The target was the Smr domain-containing protein from Marinimicrobia bacterium.

Target sequence: MDIIDLHGLKHSDGKLKVLLFIEKNLDNLPIEIITGNSIEMQKIVKDVADSFELKISFPNHKNLGSLIITEKY

Starting nanobody (numbered sequentially, not by an antibody scheme): QVQLVESGGGLVQAGGSLRLSCAASGRTDSVSAMAWFRRAPGKEREFVAAILFSRRFTYYTDSVKGRFTISRDHAKNTVSLQMNSLRPEDTAVYYCAAASFDSRTGGLDPSWGQGTRVTVSA

Co-folded model of the target and the binder:
Amino acid sequence: MDIIDLHGLKHSDGKLKVLLFIEKNLDNLPIEIITGNSIEMQKIVKDVADSFELKISFPNHKNLGSLIITEKY
Amino acid sequence: QVQLVESGGGLVQAGGSLRLSCAASGRTDSVSAMAWFRRAPGKEREFVAAILFSRRFTYYTDSVKGRFTISRDHAKNTVSLQMNSLRPEDTAVYYCAAASFDSRTGGLDPSWGQGTRVTVSA
């Protein structure tokens, strides 16, 4: 599973990374995006995933610093 | 190794339009996306719009949706930002960015232009 780490990045700079990472991995799901504790970065990832018609989830209830991107089905 | 030259900035009255262009040169065959960012006086740089080349997906920050349109021109090395219904809040230096993605490492290291100034007067 491919992973990108966005924690510590400015939210505007992270947007382009999220867009390109998701688009390049549309045929290689699931993928993981490390957001850290940033609610704003989580919203960025959600908004981008929604625009690709993908689903997001947390890896588990104890790990809220990452998002998993999967197909919607 | 990608050089970016922005053009099309200027002074315009509120409600007016401008079209920005960004020409990429150099090692452009690896460029996967181009984007526009802007920095208003005293503020941090913010994302405006992006176009991803593989599937031609476009993305906009909420404040410009419906007013700005990013497009890639026939030259394939030029990206434009059509800015309509301009407001004083859109006043900023607009920067073009070009990005390549290494899928094995997840690395992204964009190249940046020097910027073009847009001033929107009331």

Every structure and binding effect below is a computed best guess, and none was measured.

## Trial 1: p.Leu52Val/p.Phe57Tyr

In the binder's CDR2, Leu52 lay against target Leu19 and Glu23, and Phe57 against target Phe52. With both edited, predicted binding was weaker, and the starting design remained the baseline. No reliable pose emerged, so shorter reach at 52 and added polarity at 57 were only possible explanations.

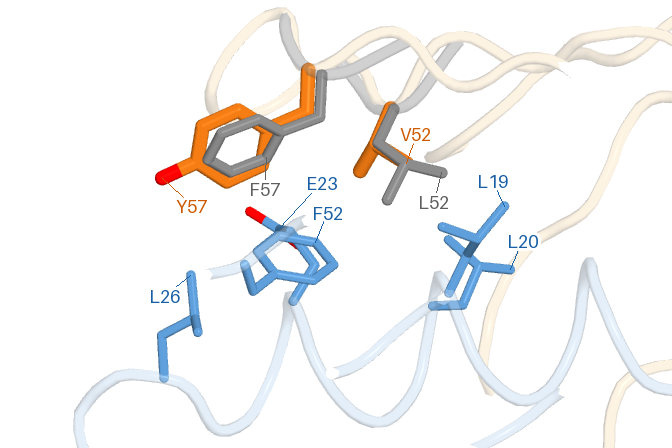
The p.Leu52Val/p.Phe57Tyr edits near target Leu19, Glu23 and Phe52, with old side chains gray, new ones orange and target residues blue. Each close-up shows one of several predicted models, with close polar atoms joined by dashes; the text follows the consensus of the predictions, so the two can differ.

## Trial 2: p.Arg55Phe/p.Tyr59Trp

Binder Arg55 formed a salt bridge with target Asp27, touched Leu26 and Glu23, and hydrogen-bonded to Glu23 through its own backbone. Binder Tyr59 met target Leu19 and Ser51. The pair was predicted to bind far worse and was dropped. The complex could not be modelled confidently; lost charge or excess bulk may have been responsible.

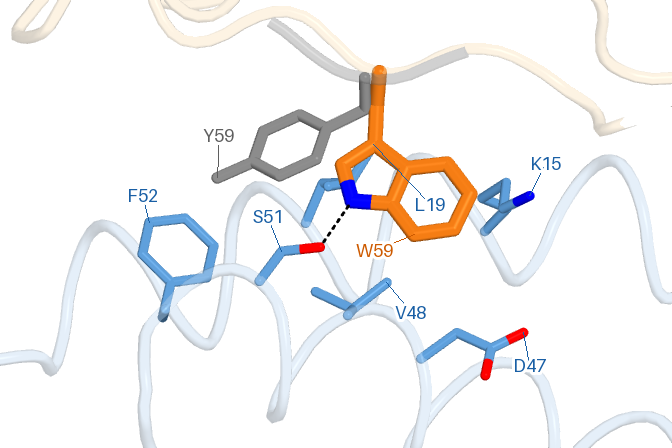
The p.Tyr59Trp edit near target Lys15, Leu19, Val48 and Ser51.

## Trial 3: p.Arg55Ile/p.Phe101Tyr

The arginine paired with target Asp27 was replaced again, alongside CDR3's Phe101, which rested on target Leu20, Phe21 and Lys24. Predicted binding was about the same, so the baseline stood. Ile55 retained only packing against target Glu23, and Tyr101 lost target Leu20. The contacts did not explain why these losses were tolerated.

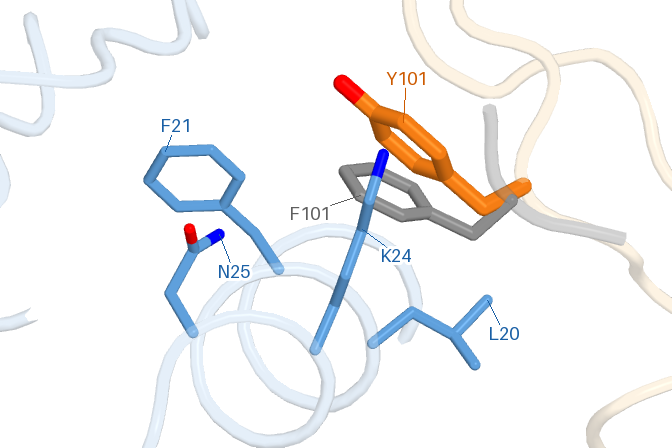
The p.Phe101Tyr edit beside target Leu20, Phe21 and Lys24.

## Trial 4: p.Ser30Gly/p.Ser54Ala

Binder Ser30 had no consistent partner, while Ser54 hydrogen-bonded to target Glu23. The variant roughly matched the baseline in silico and was not kept. Gly30 stayed off the target and Ala54 only grazed Glu23, suggesting that the serine's hydrogen bond was worth little.

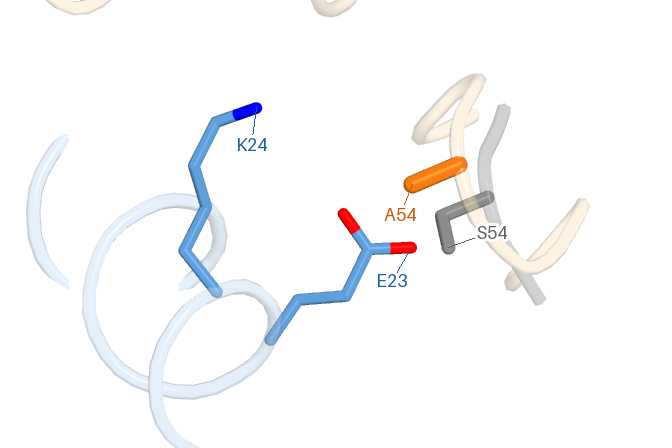
The p.Ser54Ala edit beside target Glu23 and Lys24.

## Trial 5: p.Ser54His/p.Phe101Ile

These edits removed the hydroxyl bonded to target Glu23 and the ring covering target Leu20, Phe21 and Lys24. Predicted binding hardly moved, and neither was retained. His54 leaned on target Glu23, Ile101 kept the ring's partners, and binder Arg45 lost its bonds to target Ser12 and Asp13. An aliphatic side chain seemed acceptable at 101, at least in this pairing.

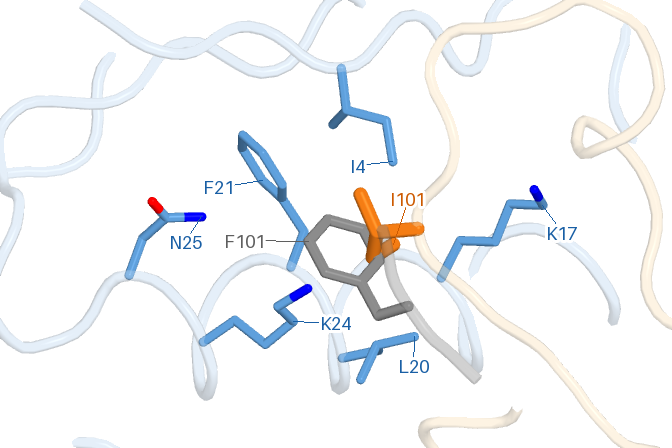
The p.Phe101Ile edit among target Leu20, Phe21 and Lys24.

## Trial 6: p.Tyr59Ile/p.Phe101Pro

Binder Tyr59 sat on target Leu19 and Ser51, and Phe101 on the patch around target Leu20. Replacing both gave a variant that underperformed in silico and was discarded. Ile59 reached target Lys15, Leu19 and Val48, but Pro101 only brushed target Leu20 and Lys24. Proline may have covered the patch poorly or distorted the loop, though neither edit was tested alone.

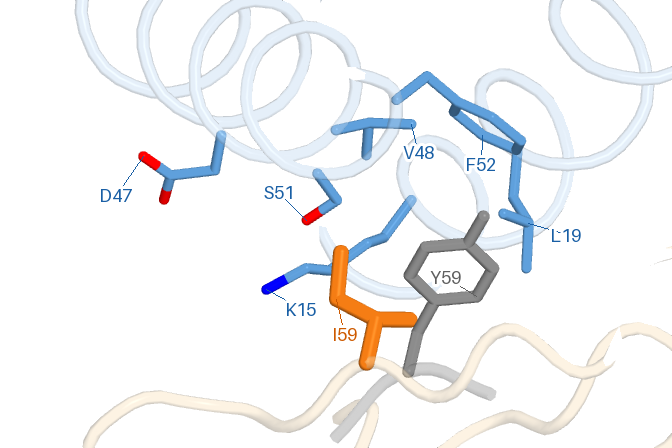
The p.Tyr59Ile edit near target Lys15, Leu19, Val48 and Ser51.

## Trial 7: p.Ser103Thr/p.Gly106His

Neither Ser103 nor Gly106, both in CDR3, had a lasting target contact. The pair was predicted to bind better and became the baseline. Thr103 met target Lys24, which binder Phe101 released. His106 hydrogen-bonded to target Asp2 and the Ile3 backbone while resting against Ile4 and Phe21. Extending the interface to the target's N-terminal strand probably helped, although the edits' shares could not be separated here.

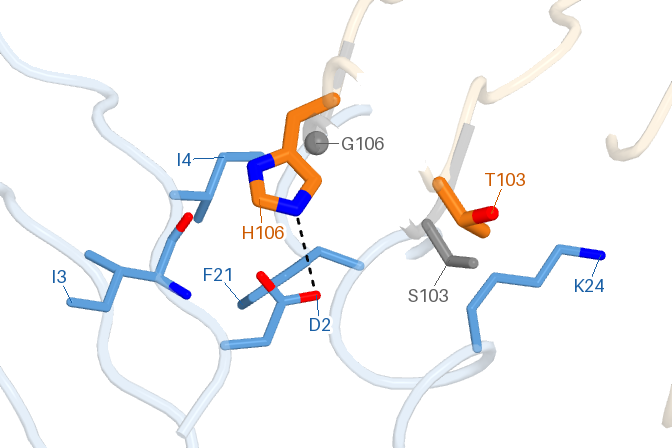
The p.Ser103Thr/p.Gly106His edits with target Asp2, Ile3, Ile4, Phe21 and Lys24.

## Trial 8: p.Phe57Trp

In the new baseline, binder Phe57 touched target Ser51 and Phe52. Tryptophan made predicted binding weaker, so phenylalanine stayed. Trp57 kept only target Phe52, and the framework lost contacts with target Ser12. The larger ring may have fitted this helix poorly and shifted the binder.

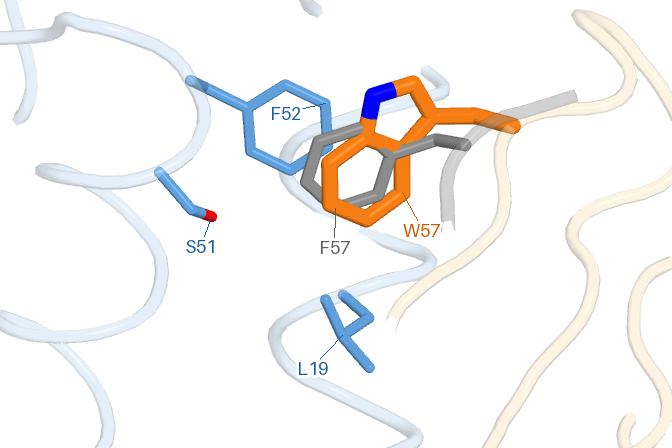
The p.Phe57Trp edit beside target Leu19, Ser51 and Phe52.

## Trial 9: p.Phe53Tyr

Phe53 belonged to CDR2 but did not consistently touch the target. The tyrosine variant was predicted to bind about equally well and was set aside. Tyr53 found no partner either, so its hydroxyl presumably had little to offer.

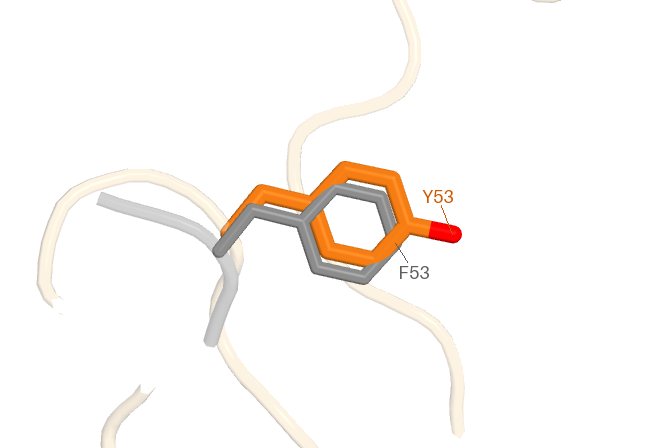
The p.Phe53Tyr edit, with no target residue close enough to draw.

## Trial 10: p.Gly107Asp

Binder Gly107, next to His106, lacked any stable target contact. The edit outperformed the baseline in silico and was carried forward. Asp107 made no stable contact either, leaving the gain unexplained. Replacing glycine can restrict a loop's flexibility, but that remained conjecture.

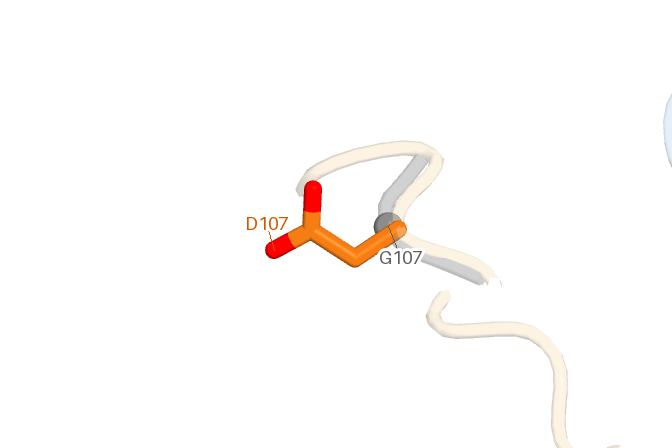
The p.Gly107Asp edit, with no target residue within drawing range.

## Trial 11: p.Ser54Ala/p.His106Asn

Binder Ser54 by now only skimmed target Glu23. His106 engaged target Asp2, Ile3, Ile4 and Phe21, and its backbone bonded to Lys17. Predicted binding was weaker, and the baseline held. Ala54 still skimmed target Glu23, whereas Asn106 lost all the histidine's contacts. Since alanine had been tolerated in trial 4, the smaller, ringless residue at 106 was the likelier cause.

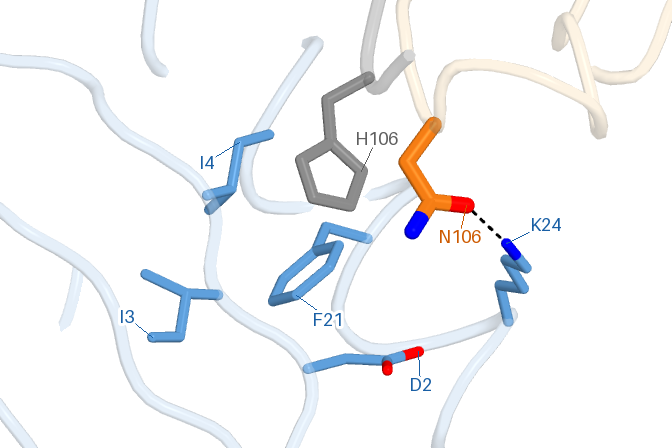
The p.His106Asn edit near target Asp2, Ile3, Ile4 and Phe21.

## Trial 12: p.Ser54Gly/p.Pro110Leu

Binder Ser54 made only glancing contact with target Glu23, and CDR3's Pro110 had no regular partner. Together the edits gave stronger predicted binding, and both were kept. The Gly54 backbone hydrogen-bonded to target Glu23, and Leu110 took over target Leu16 from binder Leu108. A closer CDR2 approach, new hydrophobic packing or both may have outweighed the loss of binder Arg45's salt bridge to target Asp13.

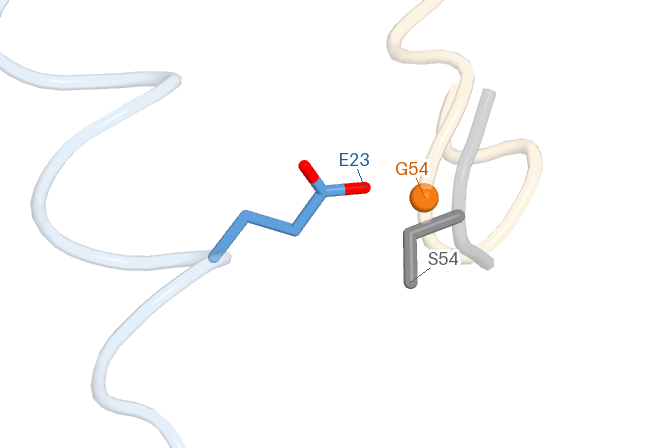
The p.Ser54Gly edit beside target Glu23.

## Trial 13: p.His106Phe

Binder His106 combined packing against target Ile4 and Phe21 with hydrogen bonds to Asp2 and the Ile3 backbone. Phenylalanine underperformed in silico and was rejected. It preserved that packing and the backbone bond to target Lys17, but not the side-chain hydrogen bonds. Taken with the asparagine result, this suggested that the site favored a ring that could also hydrogen-bond.

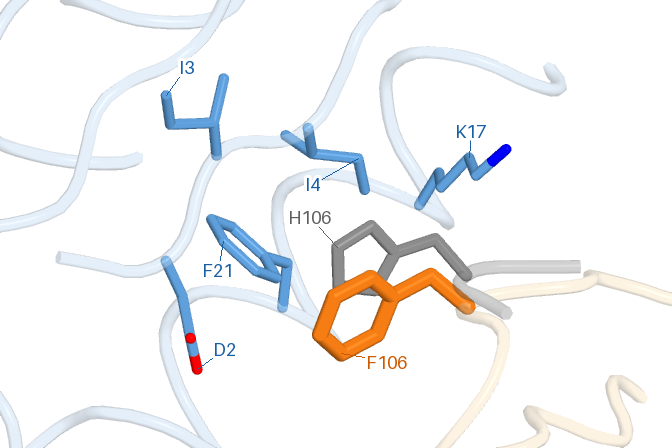
The p.His106Phe edit among target Asp2, Ile3, Ile4, Lys17 and Phe21.

## Trial 14: p.Ser32Asp/p.Ser100Arg

Ser32 in CDR1 rested on target Leu20, while Ser100 in CDR3 had no persistent contact. This variant was predicted to bind better and replaced the baseline. Asp32 formed a salt bridge with target Lys24, Arg100 remained unpartnered, and binder Phe47 and Leu108 regained target Leu19 and Leu16, respectively. The new charge pair was a plausible contributor, but it was never isolated.

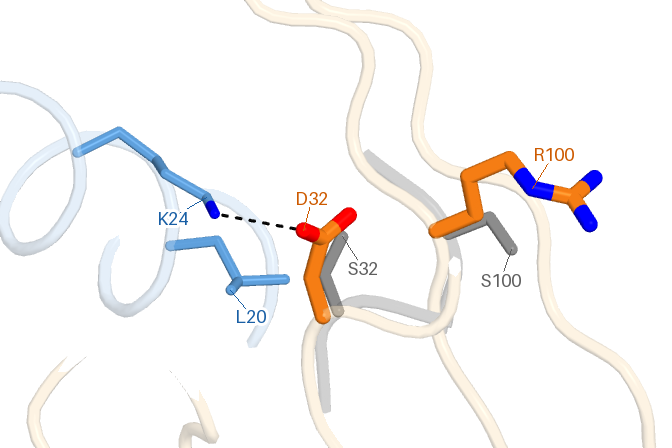
The p.Ser32Asp/p.Ser100Arg edits with target Leu20 and Lys24.

## Trial 15: p.Arg55Asn

Binder Arg55 still stretched over target Glu23 and Leu26 to pair with Asp27. Predicted binding was weaker with asparagine, so arginine remained. Asn55 held on to target Glu23 but lost Leu26 and the salt bridge. Isoleucine had lost those too in trial 3, without a net penalty, so charge was probably not the whole story. Its greater hydrophobicity, its partner edit or the earlier baseline could have made the difference.

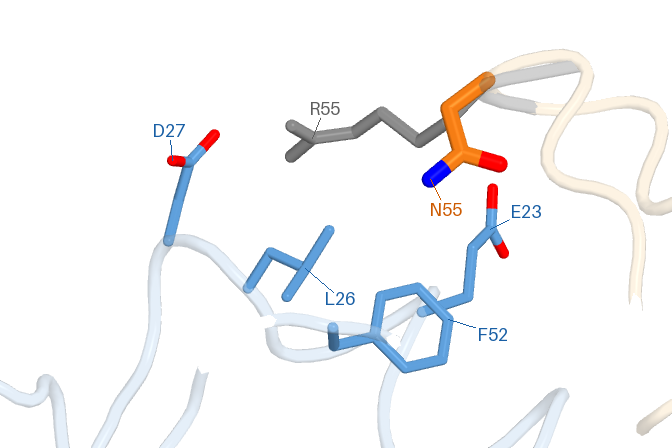
The p.Arg55Asn edit near target Glu23, Leu26 and Asp27.

## Trial 16: p.Gly54His/p.His106Phe

Binder Gly54 bonded through its backbone to target Glu23, and His106 through its side chain to target Asp2 and Ile3. The combination was predicted to bind worse and was not adopted. Those hydrogen bonds disappeared, with His54 merely grazing target Glu23 and Lys24 and Phe106 packing as in trial 13. Because Phe106 had already underperformed alone, the cost of His54 was uncertain.

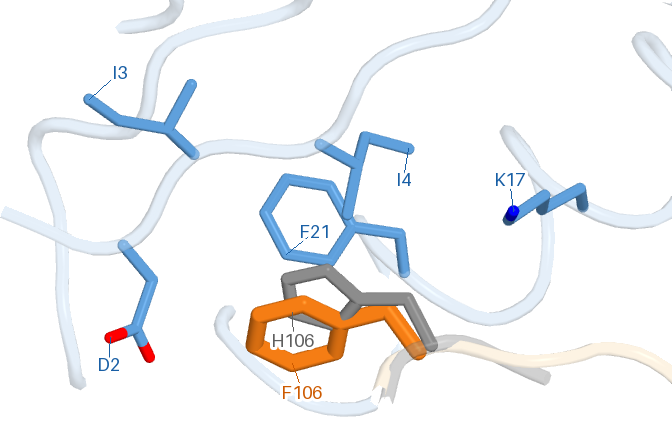
The p.His106Phe edit beside target Asp2, Ile3, Ile4 and Phe21.

## Trial 17: p.Ala99Trp

Ala99 in CDR3 scarcely reached target Leu20. With tryptophan, predicted binding was stronger, and the edit joined the baseline. Trp99 lay against target Leu16 and Leu20 and hydrogen-bonded to the Leu16 backbone. Binder Phe101 gained target Lys17 and binder Leu108 gained target Asp13, though some packing elsewhere was lost. The indole likely filled hydrophobic space that alanine had left open, while its NH supplied a hydrogen-bond donor.

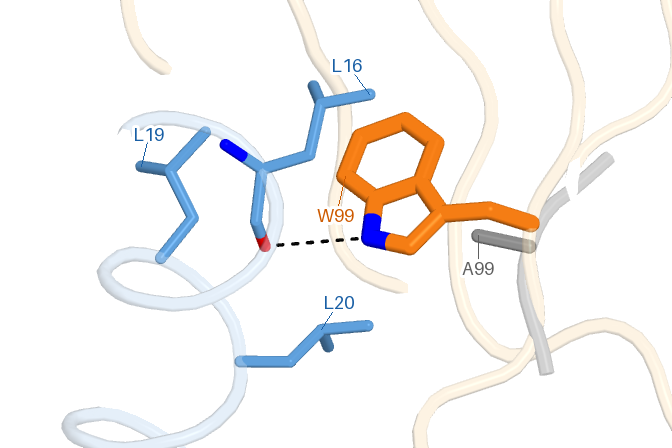
The p.Ala99Trp edit against target Leu16, Leu19 and Leu20.

## Trial 18: p.Trp99Ala/p.Leu110Ala

Binder Trp99 and Leu110 both touched target Leu16, with the tryptophan also covering Leu20. The double alanine underperformed in silico, leaving the baseline intact. Ala99 hardly reached target Leu20 and Ala110 had no steady partner. Framework contacts returned but apparently could not compensate, which supported the value of covering these target leucines.

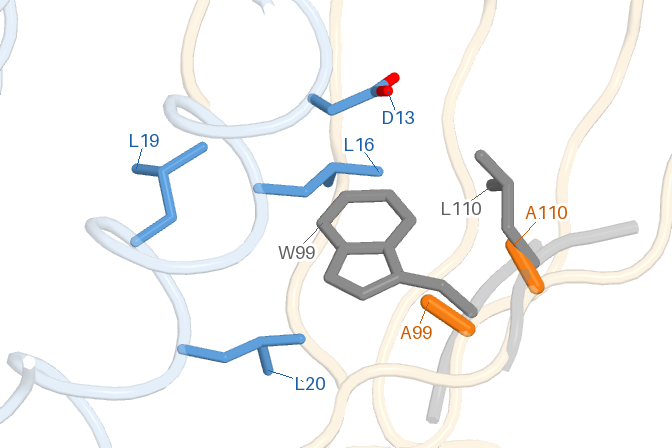
The p.Trp99Ala/p.Leu110Ala edits near target Asp13, Leu16, Leu19 and Leu20.

## The best design and what the predictions favored

The best design came from trial 17 and was predicted to bind far better than the start, with a confidently modelled interface. It carried p.Ser32Asp/p.Ser54Gly/p.Ala99Trp/p.Ser100Arg/p.Ser103Thr/p.Gly106His/p.Gly107Asp/p.Pro110Leu.

Final sequence: QVQLVESGGGLVQAGGSLRLSCAASGRTDSVDAMAWFRRAPGKEREFVAAILFGRRFTYYTDSVKGRFTISRDHAKNTVSLQMNSLRPEDTAVYYCAAWRFDTRTHDLDLSWGQGTRVTVSA

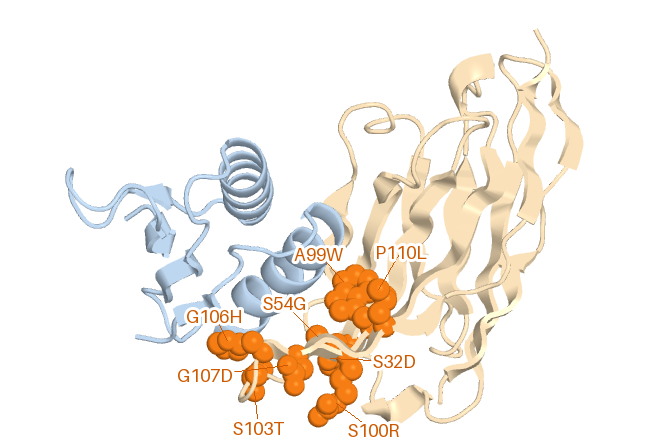
The whole final complex, with the target pale blue, the binder pale orange and side chains that differ from the start as orange spheres.

The predictions favored hydrophobic coverage of the target helix bearing Leu16, Leu19, Leu20 and Phe21. Binder Trp99, Phe101, Leu108 and Leu110 supplied much of it, helped by Ala33, Phe37 and Leu52. Binder Phe57 and Tyr59 added aromatic packing around target Ser51.

Around that core, the favored designs paired binder Asp32 with target Lys24 and binder Arg55 with target Asp27, while the backbones of binder Gly54 and Arg55 bonded to target Glu23. Histidine was preferred at 106, although the final model retained only its contacts with target Ile4 and Lys17, so its side-chain hydrogen bonds were less certain. Aspartate was favored at 107 without a visible partner.

The predictions argued against tryptophan at 57, asparagine at 55 and phenylalanine at 106. On the less direct evidence of paired edits, they also disfavored asparagine at 106, valine at 52 with tyrosine at 57, phenylalanine at 55 with tryptophan at 59, proline at 101 with isoleucine at 59, and trimming 99 and 110 to alanine.